User: The target is an HTH iclR-type domain-containing protein from Microbacteriaceae: MADLSCLELQLALNTVEGVELMRALDSGPLTLSDLGRHTGVDVLPLARITRTLMGYGVLVRRQNGEYARTDISAREAVAH
The starting antibody Fv is: VH: QVQLQQSGAELVKPGASVKLSCKASGYTFTDYPMNWVRQRPEQGLEWIGWIVPRNGKAQYNEKFKGKATLTTDTSSSTAYMQLSRLTSEDSAVYFCARIDYPPMNVYWGQGTLVTVSA VL: DIVMTQSPATLSVTPGDRVSLSCRASQSIGNRLHWYQQKSHESPRLLIKYAGQLASGIPSRFSGSGSGSDFTLSINSVEPEDVGVYYCQNDATQSLTFGAGTKLELK

Modelled complex:
């Protein structure tokens, strides 16, 4: 059983910033500004984390600029 | 039910500092940022800043940097705002507010009157 | 920073009037525009969220419209209890900004 995931994805999800971002999105889609207000995380780290999570299919960015969780969990994303 | 109970009115002299409190109840304090808003007599609302209780990070309106300092005490579910080097222009009602994102609900404290008088 | 400009500053009305209050943002904010009502000696109260969504418990005589940079709050039949100051507020960025307000008063 492979317990390893992509290092980049694991780093994004296992930081305080990543955990707080995913928690904030539990209640619905948020823009980067909303995520900053929920997490206290600066824009550059937020943009990097969200870009990584979109690359693995964990997040999607809506046309209005909001980020939403997909049905794909971090575990499922690693298995691809 | 969500309630934000603010500390009582303050009468202070110019040059002093004051620390206002906002005690939250009815929700998990660390899950939501707390905002502070000033309203001077016969004037509109001015956003001062917000603080994230879980990590203590705050964002300030540039106008209030150096004037206001936001902190929290998560064990007592209380947000604080310290105002420094008070002048008569700081005389106002100060509100705390929880603003959900996206705004589905907004909860305001009752306001604290600060009067700066010689 | 985004500047919110409200007009008129004061609006004198008779109960039953249909009124419209204007709010203009200095740049496009999409639908990130919210309206608050503040009655004398009270805390503000959320009326309209996301330009056009009625907040919980708000009477249906209130409505909002607009997007981008031009927004309108409408009251289709003013009641005496509607006296107060109305503020628009944008949260398109991490900074929150309020307009200067429109005072609604009875003749």
């Amino acid at each position: 059983m492979a317990d390893l995931s992509c290092l980049e994805l694991q780093l994004a999800l296992n930081t305080v910033e990543g955990v707080e971002l995913m928690r904030a999105l539990d209640s619905g889609p948020l823009t980067l500004s909303d995520l900053g207000r929920h997490t206290g995380v600066d824009v550059l780290p937020l943009a990097r984390i969200t870009r990584t999570l979109m690359g693995y299919g964990v997040l999607v960015r809506r046309q209005n600029g909001e980020y939403a969780r997909t049905d794909i969990s971090a575990r499922e994303a690693v298995a691809h | 039910q969500v309630q934000l109970q603010q500390s009582g009115a303050e009468l202070v002299k110019p040059g002093a500092s004051v620390k206002l409190s906002c005690k939250a109840s009815g929700y998990t304090f660390t899950d939501y940022p707390m905002n502070w808003v000033r309203q001077r007599p016969e004037q509109g609302l001015e956003w001062i800043g917000w603080i994230v209780p879980r990590n203590g990070k705050a964002q300030y309106n540039e106008k209030f940097k150096g004037k206001a300092t936001l902190t929290t005490d998560t064990s007592s579910s209380t947000a604080y705002m310290q105002l420094s080097r008070l002048t008569s222009e700081d005389s106002a009602v100060y509100f705390c507010a929880r603003i959900d994102y996206p705004p589905m609900n907004v909860y305001w404290g009752q306001g604290t009157l600060v009067t700066v008088s010689a | 920073d985004i500047v919110m400009t409200q007009s008129p500053a004061t609006l004198s009305v008779t109960p039953g009037d249909r009124v419209s209050l204007s709010c203009r943002a200095s740049q496009s904010i999409g639908n990130r525009l919210h309206w608050y009502q503040q009655k004398s000696h009270e805390s503000p109260r959320l009326l309209i969220k996301y330009a056009g969504q009625l907040a919980s418990g708000i009477p249906s005589r209130f409505s909002g419209s607009g997007s981008g940079s031009d927004f309108t709050l409408s009251i289709n039949s003013v009641e005496p209890e509607d006296v107060g100051v109305y503020y628009c507020q944008n949260d398109a960025t991490q900074s929150l900004t309020f307009g200067a307000g429109t005072k609604l008063e009875l003749k």
How does it sit?

Advisor: Every structure and effect here is predicted, and none is measured. Numbering is sequential along each chain; H: and L: mark antibody residues, and unprefixed residues are the target's. The Fv covers the helix from Ser33 to Thr39. H:Trp50, H:Tyr101 and L:Leu96 pack around Arg37, L:Arg32 forms a salt bridge with Asp34, and CDR-H2 reaches Thr39 and Gly40.

User: H:Asn55 hydrogen-bonds to the Thr39 backbone. Would H:Asn55Leu be expected to raise or lower binding?

Advisor: Lower it, most likely. The variant has no reliable pose. Leucine's side chain cannot hydrogen-bond, which probably leaves that backbone without its partner.

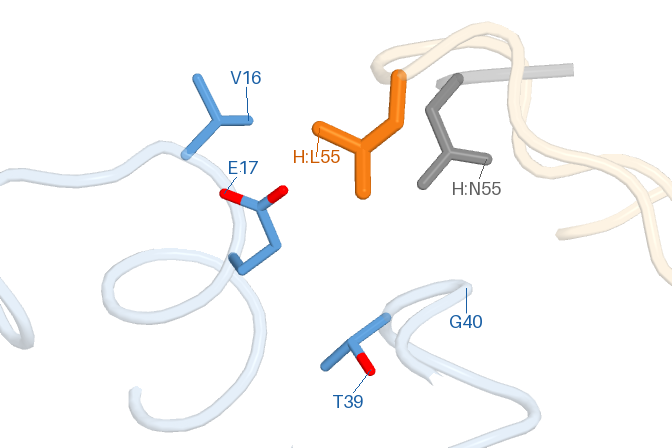
H:Asn55Leu near Thr39 and Gly40, with the old side chain gray, the new one orange and target residues blue. Each close-up shows one of several predicted models, with close polar atoms joined by dashes; some don't hold up in repeat predictions, and the text doesn't count them.

User: H:Arg54 lies against Arg23, a like charge. Good or bad for predicted binding: H:Arg54Gly?

Advisor: Bad, by prediction, and the placement becomes uncertain. Losing the long side chain and loosening the loop may cost more than removing the repulsion saves.

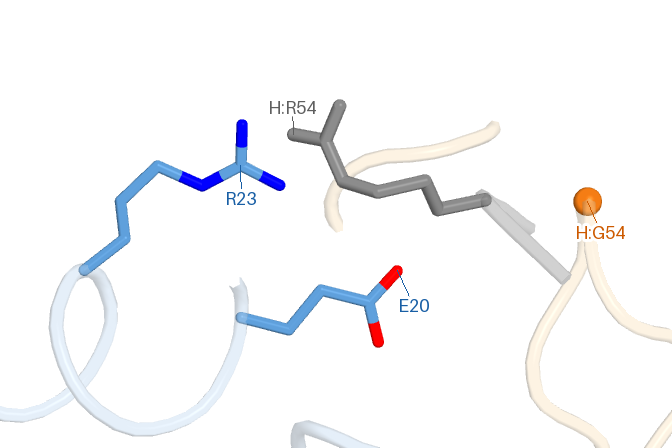
H:Arg54Gly with Glu20 and Arg23.

User: H:Pro33 grazes Arg37, H:Val52 packs against Thr39, and L:Asp91 has a backbone hydrogen bond with Arg37. Is a variant with H:Pro33Ala, H:Val52Asn and L:Asp91Gln predicted to be stronger or weaker than the parent?

Advisor: Weaker, as modelled, with no dependable pose. The replacements come together, so none can be singled out.

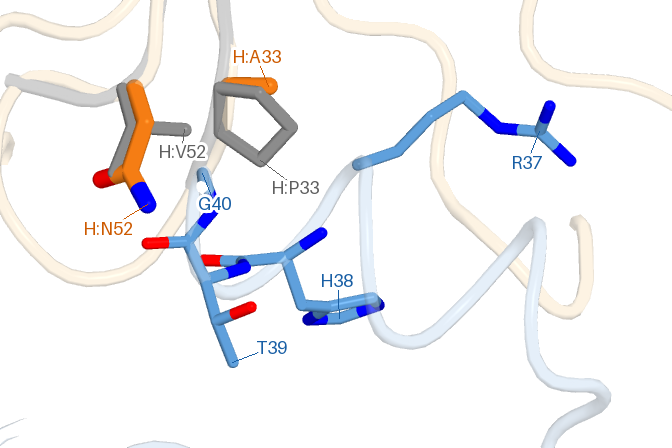
H:Val52Asn and H:Pro33Ala laid onto the parent's pose, near Arg37, His38, Thr39 and Gly40.

User: H:Tyr32 has no steady target contact. Does H:Tyr32Pro push predicted affinity up or down?

Advisor: Up, in the prediction, making this variant the parent. Proline makes no steady contact either, so contacts don't explain the gain. It may stiffen CDR-H1 in a useful shape.

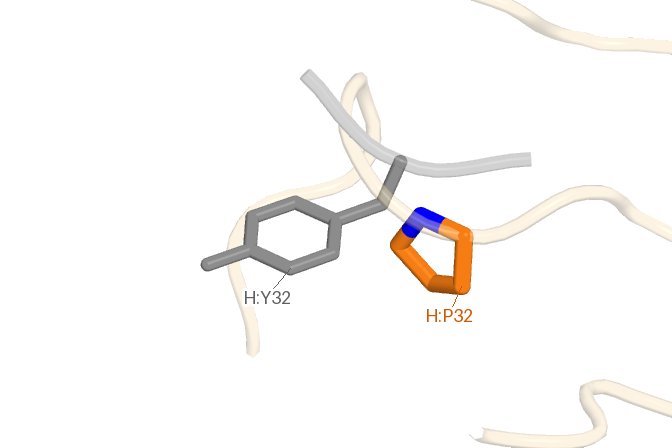
H:Tyr32Pro, with no target residue close enough to draw.

User: Its neighbour H:Asp31 also lacks a steady contact. Is H:Asp31Phe expected to strengthen the hold?

Advisor: No, predicted binding gets much weaker, and the complex has no clear arrangement. No lost contact accounts for it; perhaps the ring finds nowhere to settle in this parent.

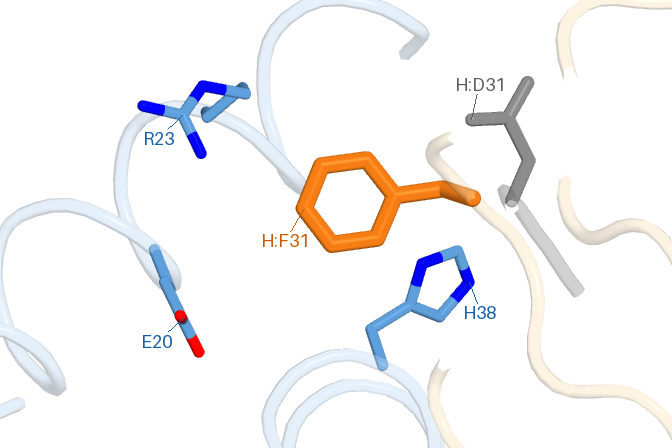
H:Asp31Phe with Glu20, Arg23 and His38.

User: H:Pro32 and L:Ala55 make no steady contact, while L:Ser95 has a backbone hydrogen bond with Arg37. Would H:Pro32Tyr, L:Ala55Val and L:Ser95Thr together be expected to raise or lower binding?

Advisor: Lower it, most likely. H:Tyr32 and L:Val55 still don't engage the target, and L:Thr95 only brushes Arg37. Undoing the helpful proline could contribute, as could the lost bond.

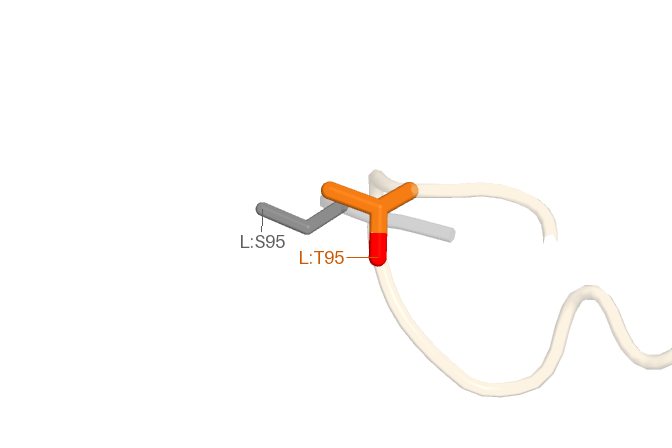
L:Ser95Thr, with no target residue near enough to show.

User: H:Lys57 rests on Gly40. H:Tyr101 packs against Asp34 and Arg37 and has a backbone hydrogen bond with His38. H:Pro103 has no steady contact. Good or bad: H:Lys57Asn, H:Tyr101Asn and H:Pro103Arg?

Advisor: Good, as computed, and all three carry forward. H:Asn57 keeps Gly40 and adds a hydrogen bond to the Thr39 backbone. H:Asn101 keeps Asp34 and His38 but leaves Arg37, which L:Asp91 now packs against. H:Arg103 makes no steady contact. The added bond may help, though no replacement is isolated.

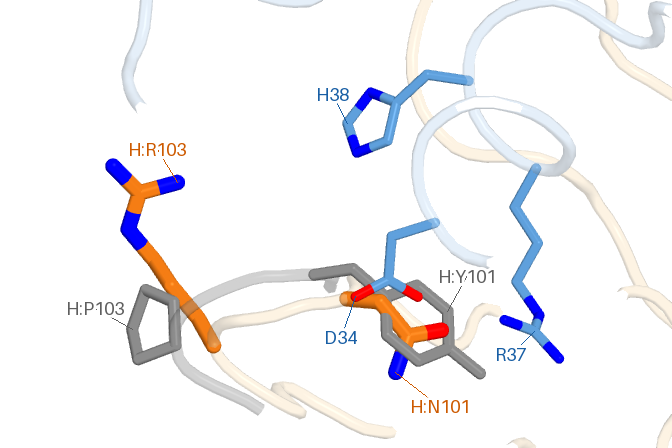
H:Tyr101Asn and H:Pro103Arg with Asp34, Arg37 and His38.

User: In this parent, H:Asp31 forms a salt bridge with Arg23. Is H:Asp31Phe modelled as stronger or weaker here?

Advisor: Weaker, the prediction says. The ring packs against Arg23, probably a poor trade for the charge pair. H:Asn101 also loses its packing with Asp34, and L:Arg32 a hydrogen bond to Thr31.

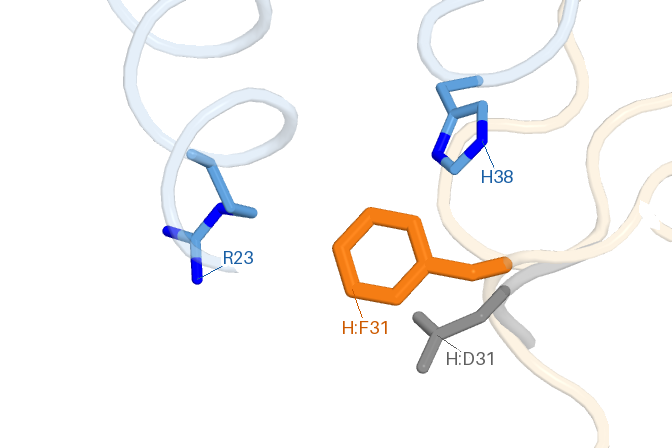
H:Asp31Phe beside Arg23 and His38.

User: H:Val52 lightly touches Arg37 through Gly40. H:Arg54 pairs with Glu20, lies against Arg23 and hydrogen-bonds to the His38 backbone. L:Ser95 has its backbone bond with Arg37. Do H:Val52Asn, H:Arg54Glu and L:Ser95Gln push computed affinity up or down?

Advisor: Far down, by prediction, leaving no trustworthy pose. Glutamate would turn the attraction to Glu20 into repulsion, but the other replacements may share the blame.

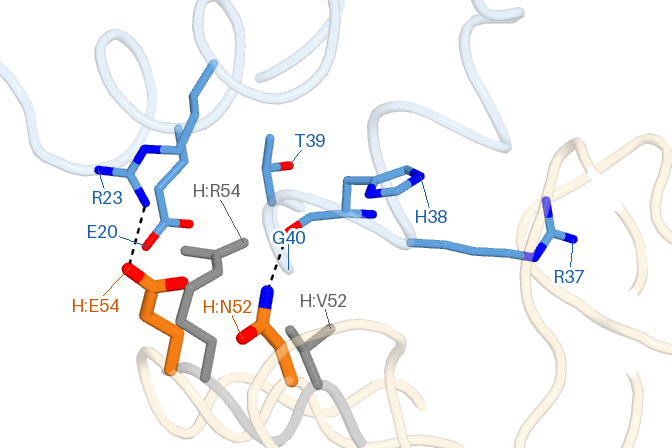
H:Arg54Glu and H:Val52Asn with Glu20, Arg23 and Arg37 through Gly40.

User: L:Leu96 only skims Arg37. Is L:Leu96Asp expected to strengthen the hold?

Advisor: No, predicted binding stays roughly where it was, and the parent is kept. L:Asp96 forms a salt bridge with Arg37, and H:Asn101 gains packing there, but L:Asp91 loses its packing with Arg37 and L:Gln94 with Val43. Those losses, plus the cost of stripping water from a charge, may cancel the gain.

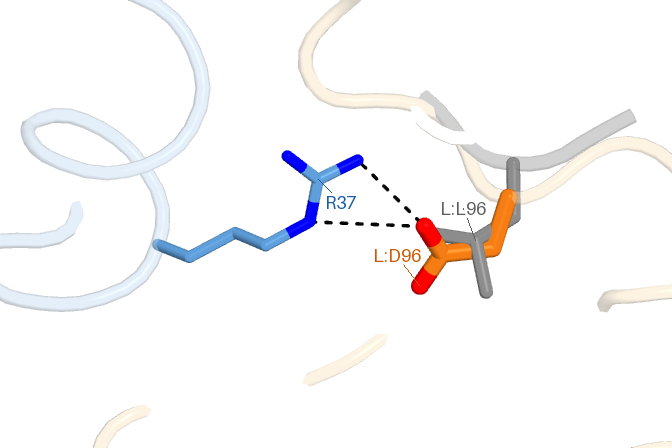
L:Leu96Asp next to Arg37.

User: H:Asn55 bonds to the Thr39 backbone. L:Asp91 packs against Arg37 and has backbone hydrogen bonds with it and Ser33, and L:Thr93 has one with Arg37. Would H:Asn55Thr, L:Asp91Phe and L:Thr93Asp be predicted to raise or lower binding?

Advisor: Lower it sharply, most likely; no convincing pose emerges. Threonine may be too short to reach Thr39, and phenylalanine may crowd Arg37, but their effects can't be separated.

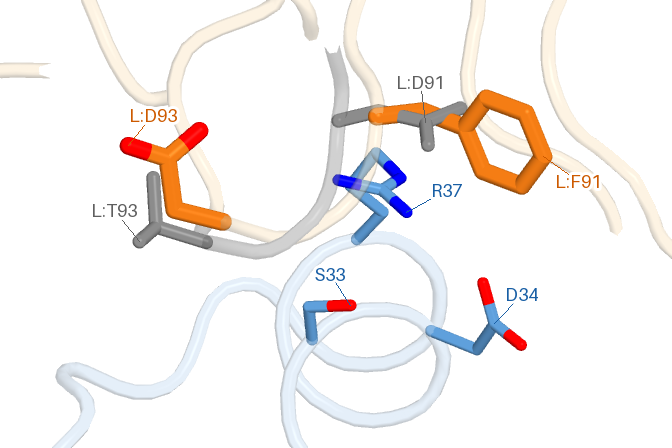
L:Asp91Phe and L:Thr93Asp with Ser33, Asp34 and Arg37.

User: H:Pro33 now packs against Arg37. Good or bad: H:Pro33Ala alone?

Advisor: Good, as modelled, and it becomes the parent. H:Ala33 makes a backbone-to-backbone hydrogen bond with Arg37, plausibly because alanine has the amide hydrogen that proline lacks. H:Asp31 gains packing and a hydrogen bond with His38, and H:Pro32 meets Arg37, though L:Gln94 leaves Val43.

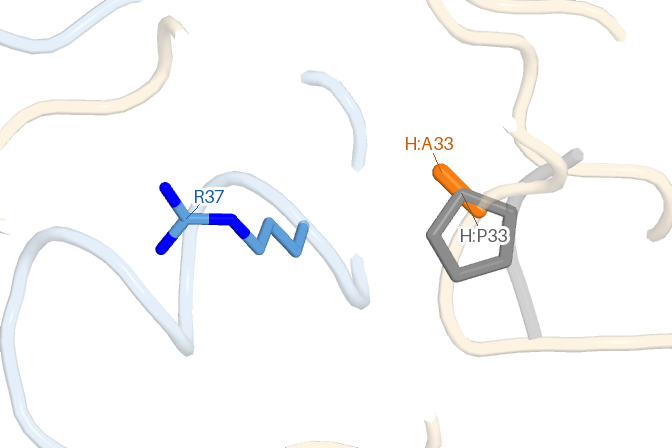
H:Pro33Ala beside Arg37.

User: So H:Asp31 engages His38, while H:Asn57 bonds to the Thr39 backbone and rests on Gly40. Is a variant with H:Asp31Phe and H:Asn57Asp expected to be stronger or weaker?

Advisor: Stronger, in the prediction, and both carry forward. H:Phe31 packs against Val16, Glu17, Glu20 and Thr39. H:Asp57 keeps Gly40, but loses the hydrogen bond and sits near the like charge of Asp42. Nearby packing shifts too, with H:Ala33 replacing H:Pro32 against Arg37. Phenylalanine hurt in earlier parents, so the reshaped loop may now let it reach a better patch, although H:Asp57 could also be responsible.

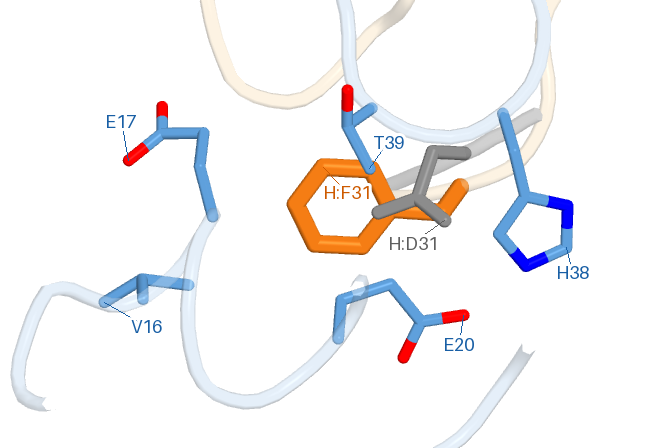
H:Asp31Phe, with the old binder laid onto the new pose, among Val16, Glu17, Glu20, His38 and Thr39.

User: L:Asp91 has its backbone bond with Arg37 but sits near Asp34, a like charge, and L:Leu96 packs against Arg37. Do L:Asp91Gln and L:Leu96Ala push modelled affinity up or down?

Advisor: Steeply down, as computed, with the pose in doubt. Removing both a nearby negative charge and the leucine's bulk may leave Arg37 poorly held.

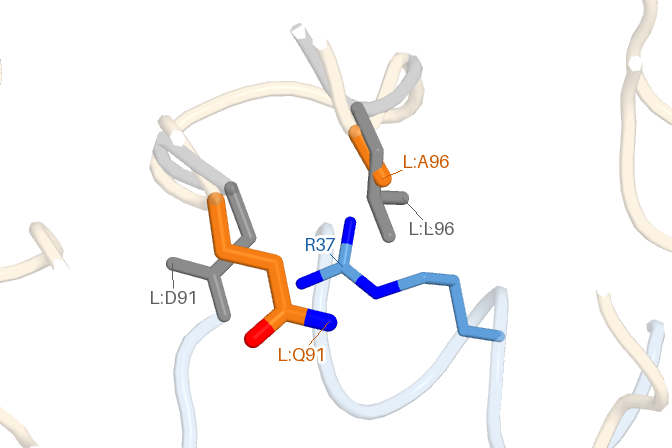
L:Asp91Gln and L:Leu96Ala laid onto the parent's pose, around Arg37.

User: H:Pro102 packs against Ser27, Gly28 and Leu30. Is H:Pro102Trp expected to strengthen the hold?

Advisor: No, predicted binding gets much weaker, and the Fv has no secure placement. Tryptophan is probably too large for this spot, and it gives up proline's restraint on CDR-H3.

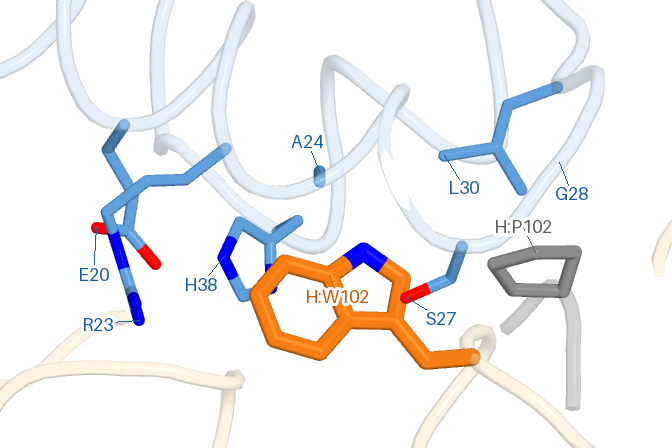
H:Pro102Trp with Ser27, Gly28, Leu30 and neighbouring target residues.

User: H:Val52 packs against Thr39 and Gly40. L:Arg32 pairs with Asp34, near the like charge of Arg37. Would H:Val52Phe and L:Arg32Leu be expected to raise or lower binding?

Advisor: Lower it greatly, most likely, and the pose is unresolved. Leucine cannot keep the salt bridge, and phenylalanine may crowd the end of the helix; either could be enough.

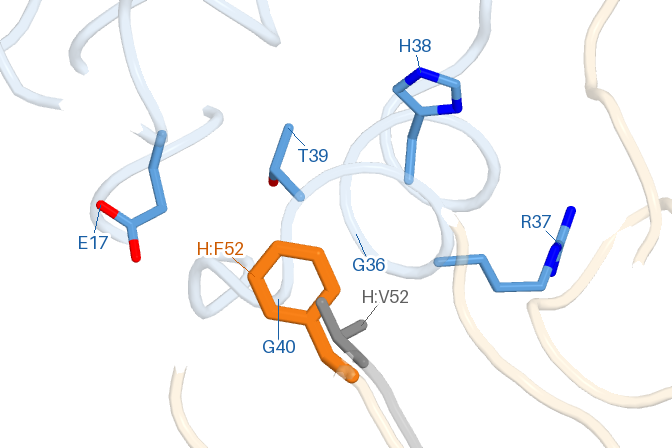
H:Val52Phe laid onto the parent's pose, near Glu17 and Gly36 through Gly40.

User: H:Arg54 now packs against Val16. Good or bad: H:Arg54Phe?

Advisor: Very bad, by prediction, with no credible pose. That single contact hardly explains it. Since glycine and the glutamate-containing variant also fare poorly, the position may need a long, flexible, positive side chain near the target's glutamates.

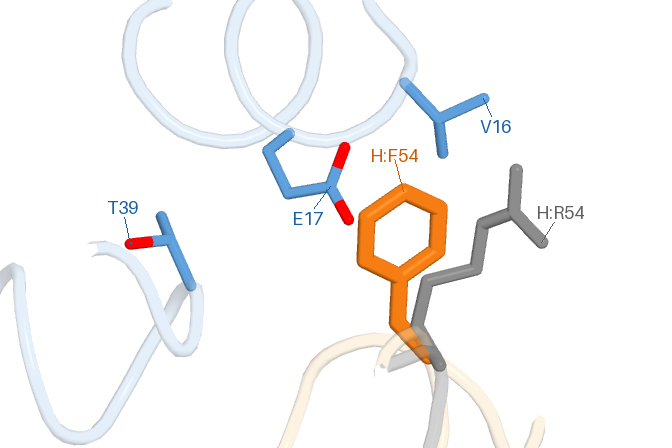
H:Arg54Phe laid onto the parent's pose, with Val16, Glu17 and Thr39.

User: H:Trp50 packs against Gly36 and Arg37, and H:Asn101 against Asp34. Is a variant with H:Trp50Asp and H:Asn101Gly predicted to be stronger or weaker?

Advisor: Much weaker, as modelled, and its position is uncertain. Both replacements remove packing surface from the central helix, and a possible charge pair with Arg37 apparently doesn't compensate.

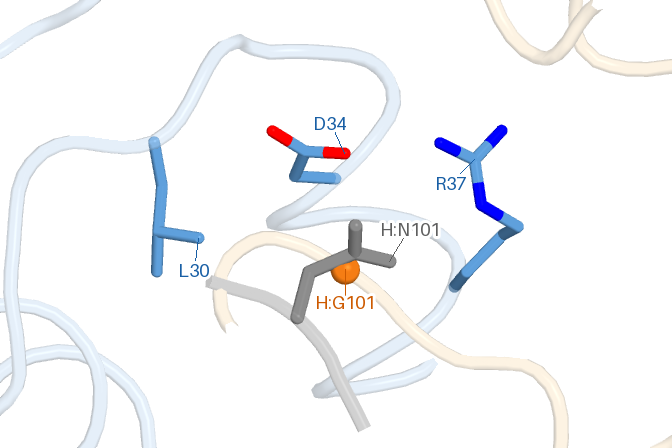
H:Asn101Gly laid onto the parent's pose, near Leu30, Asp34 and Arg37.

User: Which design is best overall, and what does this target want?

Advisor: The best carries H:Asp31Phe, H:Tyr32Pro, H:Pro33Ala, H:Lys57Asp, H:Tyr101Asn and H:Pro103Arg, with the light chain unchanged. It is predicted to bind far better than the start, with a confidently modelled interface: VH: QVQLQQSGAELVKPGASVKLSCKASGYTFTFPAMNWVRQRPEQGLEWIGWIVPRNGDAQYNEKFKGKATLTTDTSSSTAYMQLSRLTSEDSAVYFCARIDNPRMNVYWGQGTLVTVSA VL: DIVMTQSPATLSVTPGDRVSLSCRASQSIGNRLHWYQQKSHESPRLLIKYAGQLASGIPSRFSGSGSGSDFTLSINSVEPEDVGVYYCQNDATQSLTFGAGTKLELK

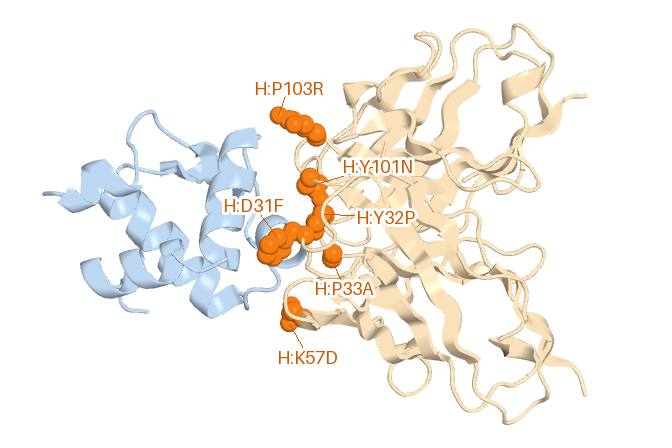
The final complex, with the target pale blue, the binder pale orange and side chains that differ from the start as orange spheres.

The predictions favor enclosing Arg37 with the aromatic H:Trp50, packing from L:Leu96, and backbone hydrogen bonds involving H:Ala33, L:Asp91 and L:Thr93. Asp34 is met by the positive L:Arg32 and the small, polar H:Asn101. Thr39 and Gly40 suit the compact H:Val52 and the amide of H:Asn55, which also bonds to Glu17. Several of these positions change only in combination, so their individual weight is uncertain.

Around that core, the predictions favor proline at H:32 and H:102 and arginine at H:54. Phenylalanine at H:31 is favored only alongside H:Ala33 and H:Asp57, where it reaches the Val16 patch. They argue against leucine at H:55, glycine or phenylalanine at H:54, tryptophan at H:102, and stripping side chains from around Arg37, while an added salt bridge from L:96 offers no clear gain.